# Designing a minibinder against ribosomal protein bL9

The target is large ribosomal subunit protein bL9 from Blochmanniella pennsylvanica.

Target sequence: MKIILLDNIDKLGNKGSEVVVRSGYARNFLIPKSKAMLATKKNIEIFKAQQLELQSKAIEAQTQAEFCAKTINRLGSITIKAKSGVEGKLFGSIGSRDIATAITAASGFNISKSQIRLPNHDVLRTIGTYSINIHIYNDIFSKINVIILDEIV

Starting binder: DEKFIEKIEILAKIATKLKKEGEPKLAIILLKILIRVLRKKKKHIKEDIKLIKKLEKKYSKKKSKIIIKALKLAKKILSQ

Backbone model:
Amino acid sequence: MKIILLDNIDKLGNKGSEVVVRSGYARNFLIPKSKAMLATKKNIEIFKAQQLELQSKAIEAQTQAEFCAKTINRLGSITIKAKSGVEGKLFGSIGSRDIATAITAASGFNISKSQIRLPNHDVLRTIGTYSINIHIYNDIFSKINVIILDEIV
Amino acid sequence: DEKFIEKIEILAKIATKLKKEGEPKLAIILLKILIRVLRKKKKHIKEDIKLIKKLEKKYSKKKSKIIIKALKLAKKILSQ
Repeated sequence: MKIILLDNIDKLGNKGSEVVVRSGYARNFLIPKSKAMLATKKNIEIFKAQQLELQSKAIEAQTQAEFCAKTINRLGSITIKAKSGVEGKLFGSIGSRDIATAITAASGFNISKSQIRLPNHDVLRTIGTYSINIHIYNDIFSKINVIILDEIV
Repeated sequence: DEKFIEKIEILAKIATKLKKEGEPKLAIILLKILIRVLRKKKKHIKEDIKLIKKLEKKYSKKKSKIIIKALKLAKKILSQ
């Protein structure tokens, strides 16, 4: 019986492979457990079309992430103004949400607070320049300098 | 340098159009080349140029203006 594997199966093959197996093994285990499907011409075409669409969506998302990372890297820095007092100590703090909002405004790409990697995993409490890492997508990271200035200056 | 990024952006938009026009495999190939270029993987440049030349030969008789434009632009990007 000729089947298409839906998963990687040791000693049988990789996902998407067409293999021949005993009919009992296919009908009683592989197919009912959704580990394979019958390798009809229609099923092969359906599987290939689904894999092509998944691959297309993944590569499009990765391409947009690469553009986002390049844009953020080209900015180099962004400025956040905040109220400060004695010795540049902020009255409040600057966190991941504030940084994500500033980067989104400056870059035009939507950056969420969960993507921001703060130094020492803590909010920023003083005037200064901070090197911030941003997790864009999967293994794609970018870096930007966040410049915190007094609001009055 | 901005003109180089602009060419990459244009090719990415063309690849999206190619997917919609029934050429999803060509679109994937072009986007993979763009990702390698954006990541500065110089060791793949010669292989990618060879691939583009094969595709130019394959599509030369179809007279598809969008495919011809895409392949010419990819070749320009790889030559820099």

All structures and changes in binding described here are computed predictions, not measurements.

## Step 1

Binder L31 rests on target I59, E60 and T63, and binder R39 forms salt bridges with target E66 and D139. What does L31Y/R39M do?

Prediction: Predicted affinity decreases sharply, and no reliable binding position emerges. A bulky ring, the lost charge or both may be responsible. The starting design remains the parent, the best so far, on which each step builds until a variant beats it.

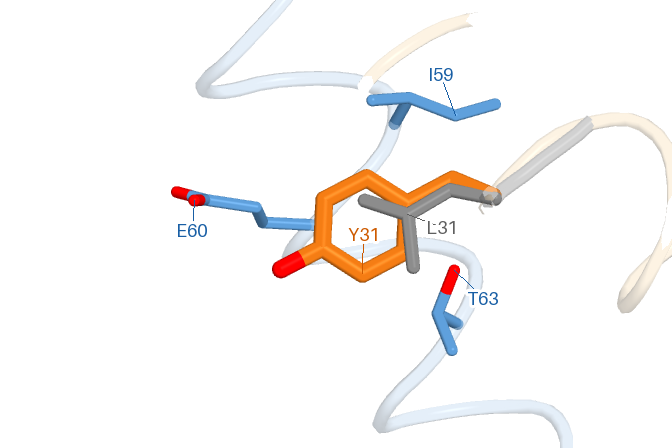
L31Y overlaid by target I59, E60 and T63, with the old side chain gray, the new orange and target residues blue. Only one of the repeated predictions is pictured each time, with dashes for its possible hydrogen bonds; some don't hold up in repeat predictions, and the text doesn't count them.

## Step 2

Binder I8 touches target F67, while binder I28 lies against target L52, Q55 and S56. How does I8M/I28S fare?

Prediction: It is far inferior by the score and cannot be placed with confidence. Small, polar serine probably gives up useful packing, though neither swap is tested alone.

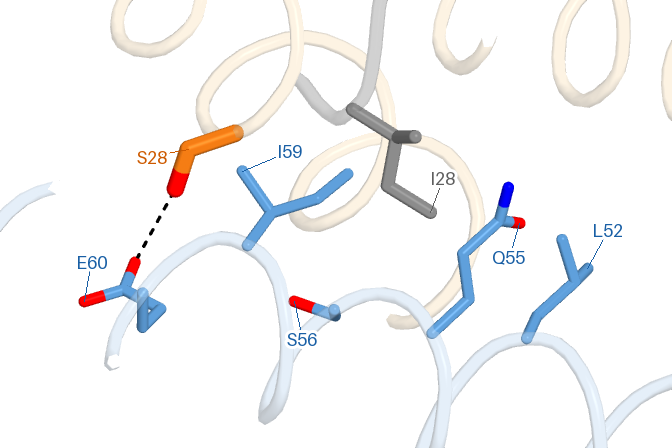
I28S beside target L52, Q55 and S56.

## Step 3

Binder I28 meets target L52, Q55 and S56, and binder I35 meets target I59, Q62 and T63. What follows from I28A/I35V?

Prediction: Predicted affinity decreases greatly. The binder shifts, its A28 only grazing the target and its V35 landing on target L52 and E53. Trimming both side chains may leave too little nonpolar surface to hold the original arrangement.

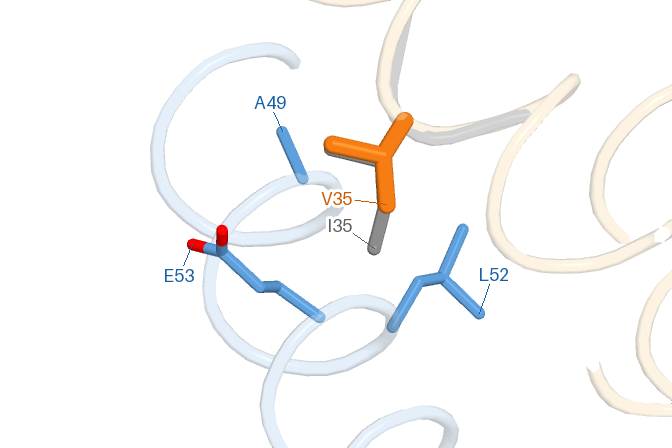
I35V in an overlay with target A49, L52 and E53.

## Step 4

Binder K25 touches target L52, and binder L31 touches target I59, E60 and T63. What happens with K25R/L31N?

Prediction: Predicted affinity increases, and this becomes the parent. Binder R25 stays on target L52, while binder N31 packs against target I59 and T63 and hydrogen-bonds to T63. Elsewhere, binder I5 reaches target F67 as binder A12 leaves it, binder T16 hydrogen-bonds to target E60, and binder K19 loses its bonds to target E53 and S56. A compact amide plausibly suits the polar threonine, but the gain cannot be assigned to either swap.

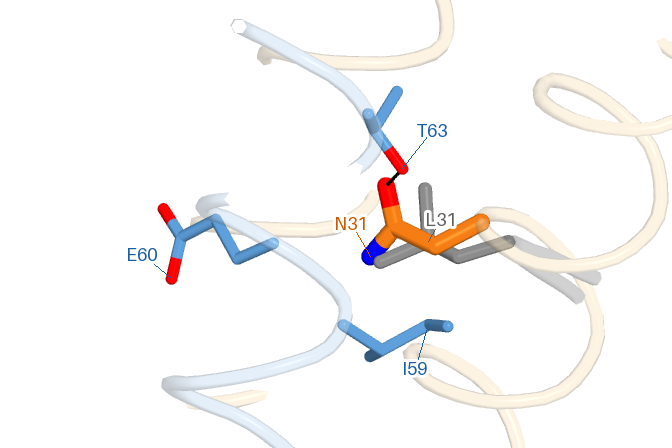
L31N with target I59, E60 and T63.

## Step 5

Binder K19 now touches target S56 and pairs with target E60. What is the effect of K19R?

Prediction: The variant is superior by the score and takes over as parent. Binder R19 lies along target E53, S56 and K57 and forms salt bridges with both E53 and E60. Arginine's broad charged group spans the two glutamates, which likely outweighs repulsion from target K57.

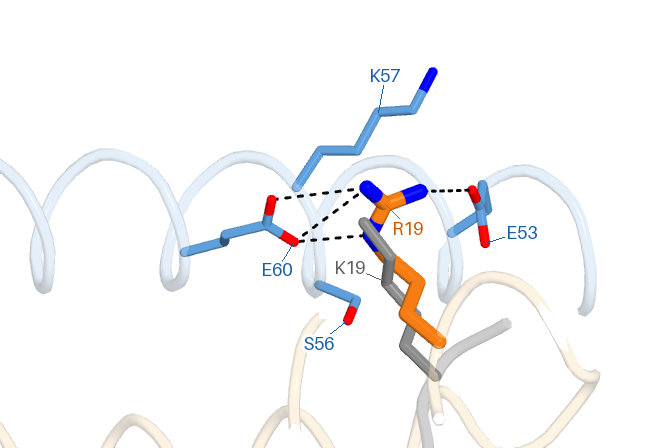
K19R among target E53, S56, K57 and E60.

## Step 6

Binder R19 bridges target E53 and E60, and K40, in a binder loop, sits near the like charge of target K70. How does R19W/K40H compare?

Prediction: Predicted affinity decreases. The binder docks differently, with its W19 on target A58, I59 and Q62 and its H40 hydrogen-bonded to target E45. Losing the salt bridges may free it to move.

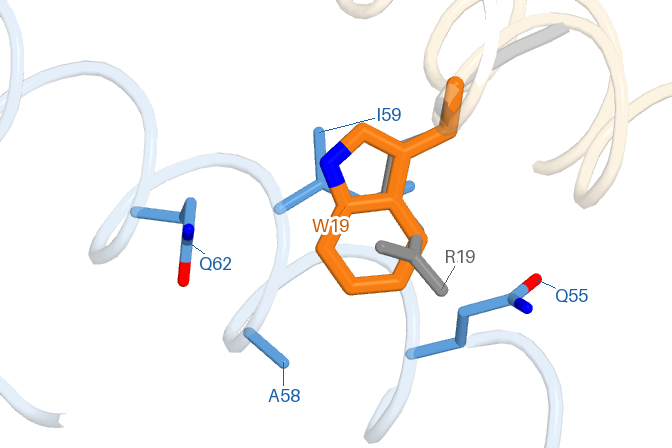
R19W in an overlay with target A58, I59 and Q62.

## Step 7

Binder E9 rests on target F67, and binder N31 hydrogen-bonds to target T63. What does E9L/N31Y bring?

Prediction: It is inferior by the score. Binder L9 still touches target F67. Binder Y31 packs against target I59, E60 and T63 without asparagine's hydrogen bonds, and binder R19 loses its packing on target E53. The large ring may fit this spot less well.

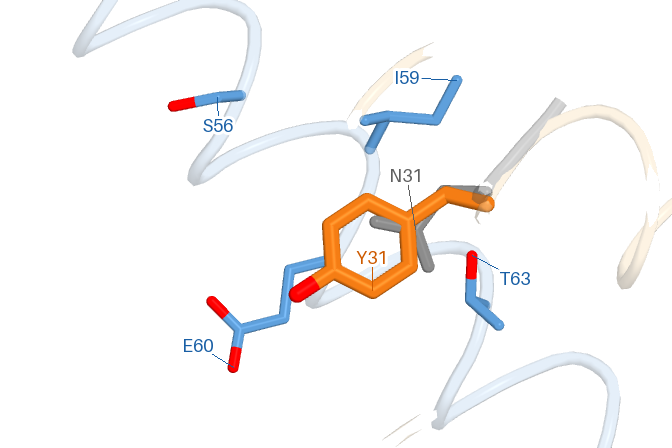
N31Y near target I59, E60 and T63.

## Step 8

Binder R19 pairs with target E53 and E60, while binder R25 leans on target L52. What comes of R19E/R25K?

Prediction: Predicted affinity decreases steeply. Binder K25 keeps the contact with target L52, but binder E19, resting on target S56, puts negative charge near target E60. Trading attraction for repulsion is the likely cause.

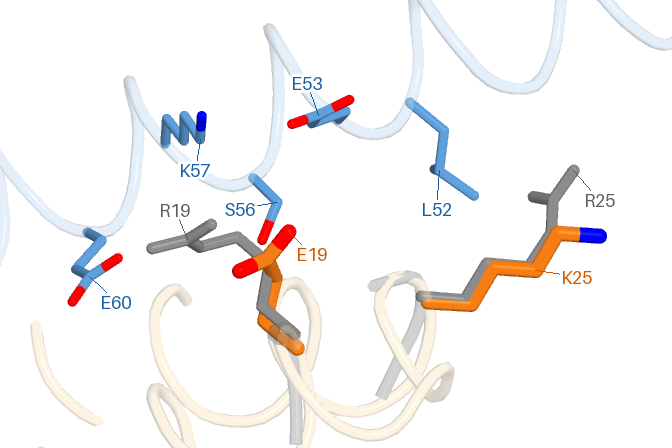
R19E/R25K with target L52, E53, S56 and E60.

## Step 9

Binder E9 touches target F67, and binder L38 nestles against target E66, F67 and K70. How does E9N/L38R turn out?

Prediction: By the score it is far inferior. The binder relocates, its R38 forming a salt bridge with target E60, which its N9 scarcely reaches. The new ion pair apparently cannot replace the packing around target F67.

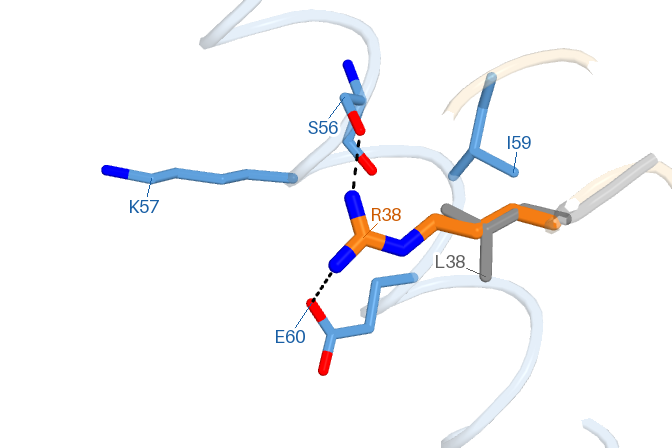
L38R in an overlay with target S56, I59 and E60.

## Step 10

Binder R19 spans target E53 and E60, and binder L34 contacts target T63. What does R19M/L34T do?

Prediction: Predicted affinity decreases markedly, and no dependable complex is modelled. Methionine cannot form salt bridges and threonine offers less nonpolar surface, so both swaps could contribute.

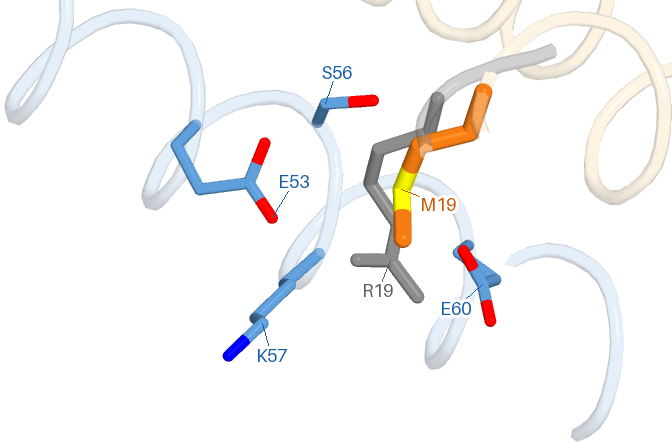
R19M overlaid by target E53, S56, K57 and E60.

## Step 11

Binder K40 lies near target K70. What follows from K40R?

Prediction: Predicted affinity is essentially unchanged, and the parent stays. Binder R40 is near both target K70 and R74, and binder I5 loses touch with target K70. Keeping the positive charge probably leaves the electrostatics similar.

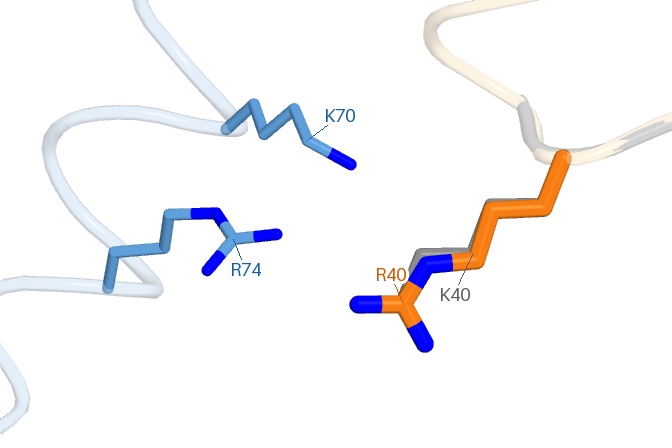
K40R beside target K70 and R74.

## Step 12

Binder N31 bonds to target T63, and binder I35 fits among target I59, Q62, T63 and E66. How does N31M/I35Y fare?

Prediction: The pair is much inferior by the score. Binder M31 retains a backbone hydrogen bond to target T63 but loses the other, and binder Y35 touches only target Q62 and E66. Binder I28 and L34 also lose contacts, suggesting that the larger side chains disturb the second helix's fit.

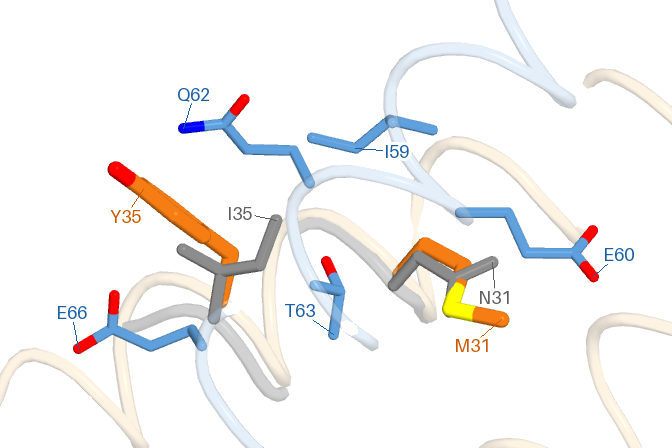
N31M/I35Y with target I59, Q62, T63 and E66.

## Step 13

Binder R19 pairs with target E53 and E60, and binder L38 meets target E66, F67 and K70. What happens with R19N/L38W?

Prediction: A large decrease in predicted affinity follows, with no trustworthy placement. Short, neutral asparagine cannot replace the salt bridges, and tryptophan may crowd leucine's site.

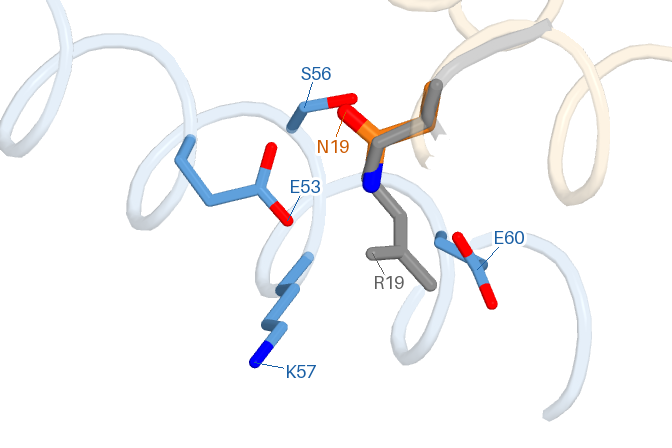
R19N overlaid by target E53, S56, K57 and E60.

## Step 14

In the binder's first helix, I5 touches target F67 and K70, while A12 just brushes target Q64. What is the effect of I5Y/A12M?

Prediction: Predicted affinity increases, making this the parent. Binder Y5 lies against target F67 and R74, and binder M12 reaches target T63, Q64 and F67. Binder L38 gains a backbone hydrogen bond to target K70, and binder K40 is no longer close to that charge. Fuller packing around target F67 may explain the gain, though neither swap is isolated.

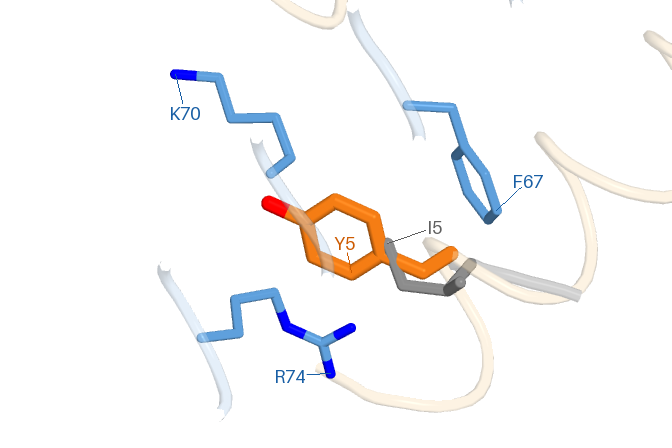
I5Y with target F67, K70 and R74.

## Step 15

Binder Y5 contacts target F67 and R74, and binder N31 bonds to target T63. What comes of Y5K/N31Y?

Prediction: The result is far inferior by the score, and its position is uncertain. Lysine may be repelled by target R74, and tyrosine may again be too bulky at binder position 31.

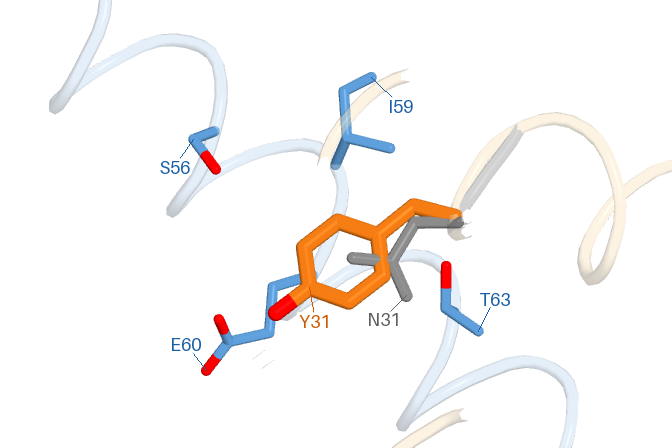
N31Y overlaid by target I59, E60 and T63.

## Step 16

Binder E9 lies against target F67. What does E9R do?

Prediction: The score is about level, so the swap is not kept. Binder R9 also touches target F67, suggesting that this contact depends on the side chain's carbon stem more than its charge.

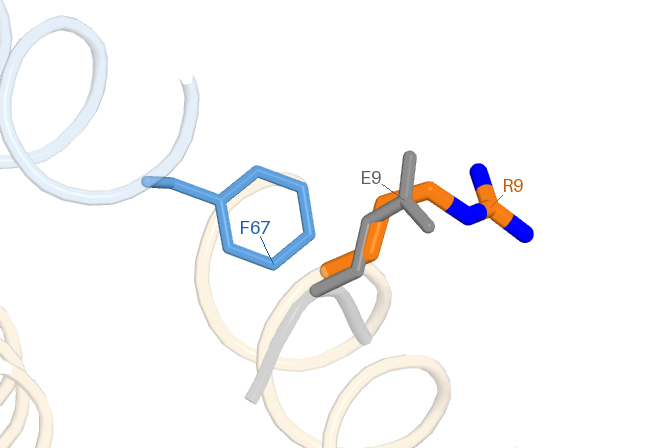
E9R beside target F67.

## Step 17

Binder T16 hydrogen-bonds to target E60, and binder I35 touches target I59, Q62, T63 and E66. How does T16Y/I35L compare?

Prediction: Predicted affinity holds roughly steady, and the parent is retained. Binder Y16 packs against target E60, binder L35 keeps target Q62 and E66, and binder I28 gains target L52. Hydrogen bonds disappear at binder positions 16, 31 and 38, so the contacts do not readily explain the tie.

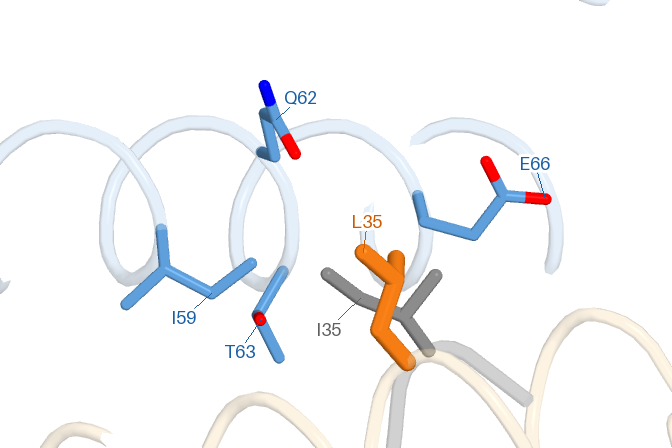
I35L among target I59, Q62, T63 and E66.

## Step 18

Binder E2 forms a salt bridge with target R74, and binder L38 sits against target E66, F67 and K70. What follows from E2V/L38Y?

Prediction: Predicted affinity decreases. Binder V2 hardly reaches target R74, binder Y38 keeps its neighbors but loses the backbone hydrogen bond to target K70, and binder R39 stops packing against target E66. The missing salt bridge is a plausible contributor.

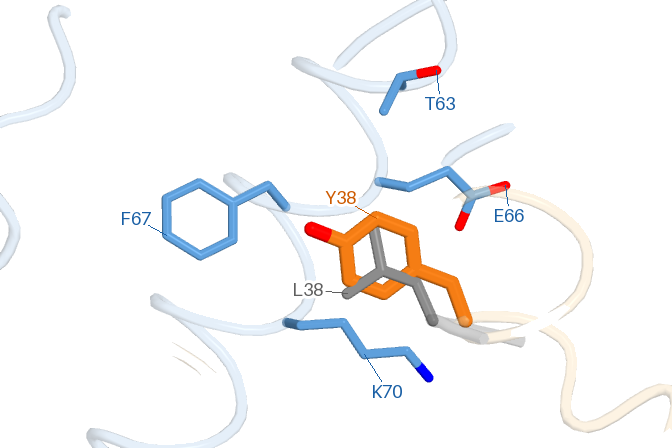
L38Y with target E66, F67 and K70.

## What the target wants

The best design comes from step 14. It carries I5Y/A12M/K19R/K25R/L31N and is far superior to the start by the score.

Final binder: DEKFYEKIEILMKIATKLRKEGEPRLAIILNKILIRVLRKKKKHIKEDIKLIKKLEKKYSKKKSKIIIKALKLAKKILSQ

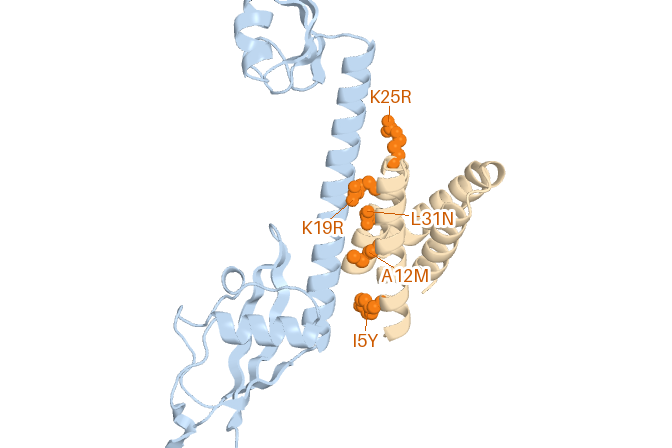
The final complex, with the target pale blue, the binder pale orange and side chains changed from the start as orange spheres.

The predictions favor two binder helices lying along the target's helical stretch from L52 to R74. The clearest preference, isolated by a single swap, is arginine at binder position 19, bridging target E53 and E60.

Paired swaps support large side chains near target F67, as in binder Y5 and M12, and compact, polar binder N31 facing target T63. They also favor keeping medium-sized aliphatic residues at binder positions 28, 34, 35 and 38, and perhaps binder E2 opposite target R74. Binder positions 9 and 40 tolerate arginine, and T16Y/I35L is tolerated as a pair.

On the binder, the predictions argue against neutral or acidic residues at 19, small ones at 28, tyrosine or methionine at 31, and aromatic residues or arginine at 38, although each warning rests on paired swaps.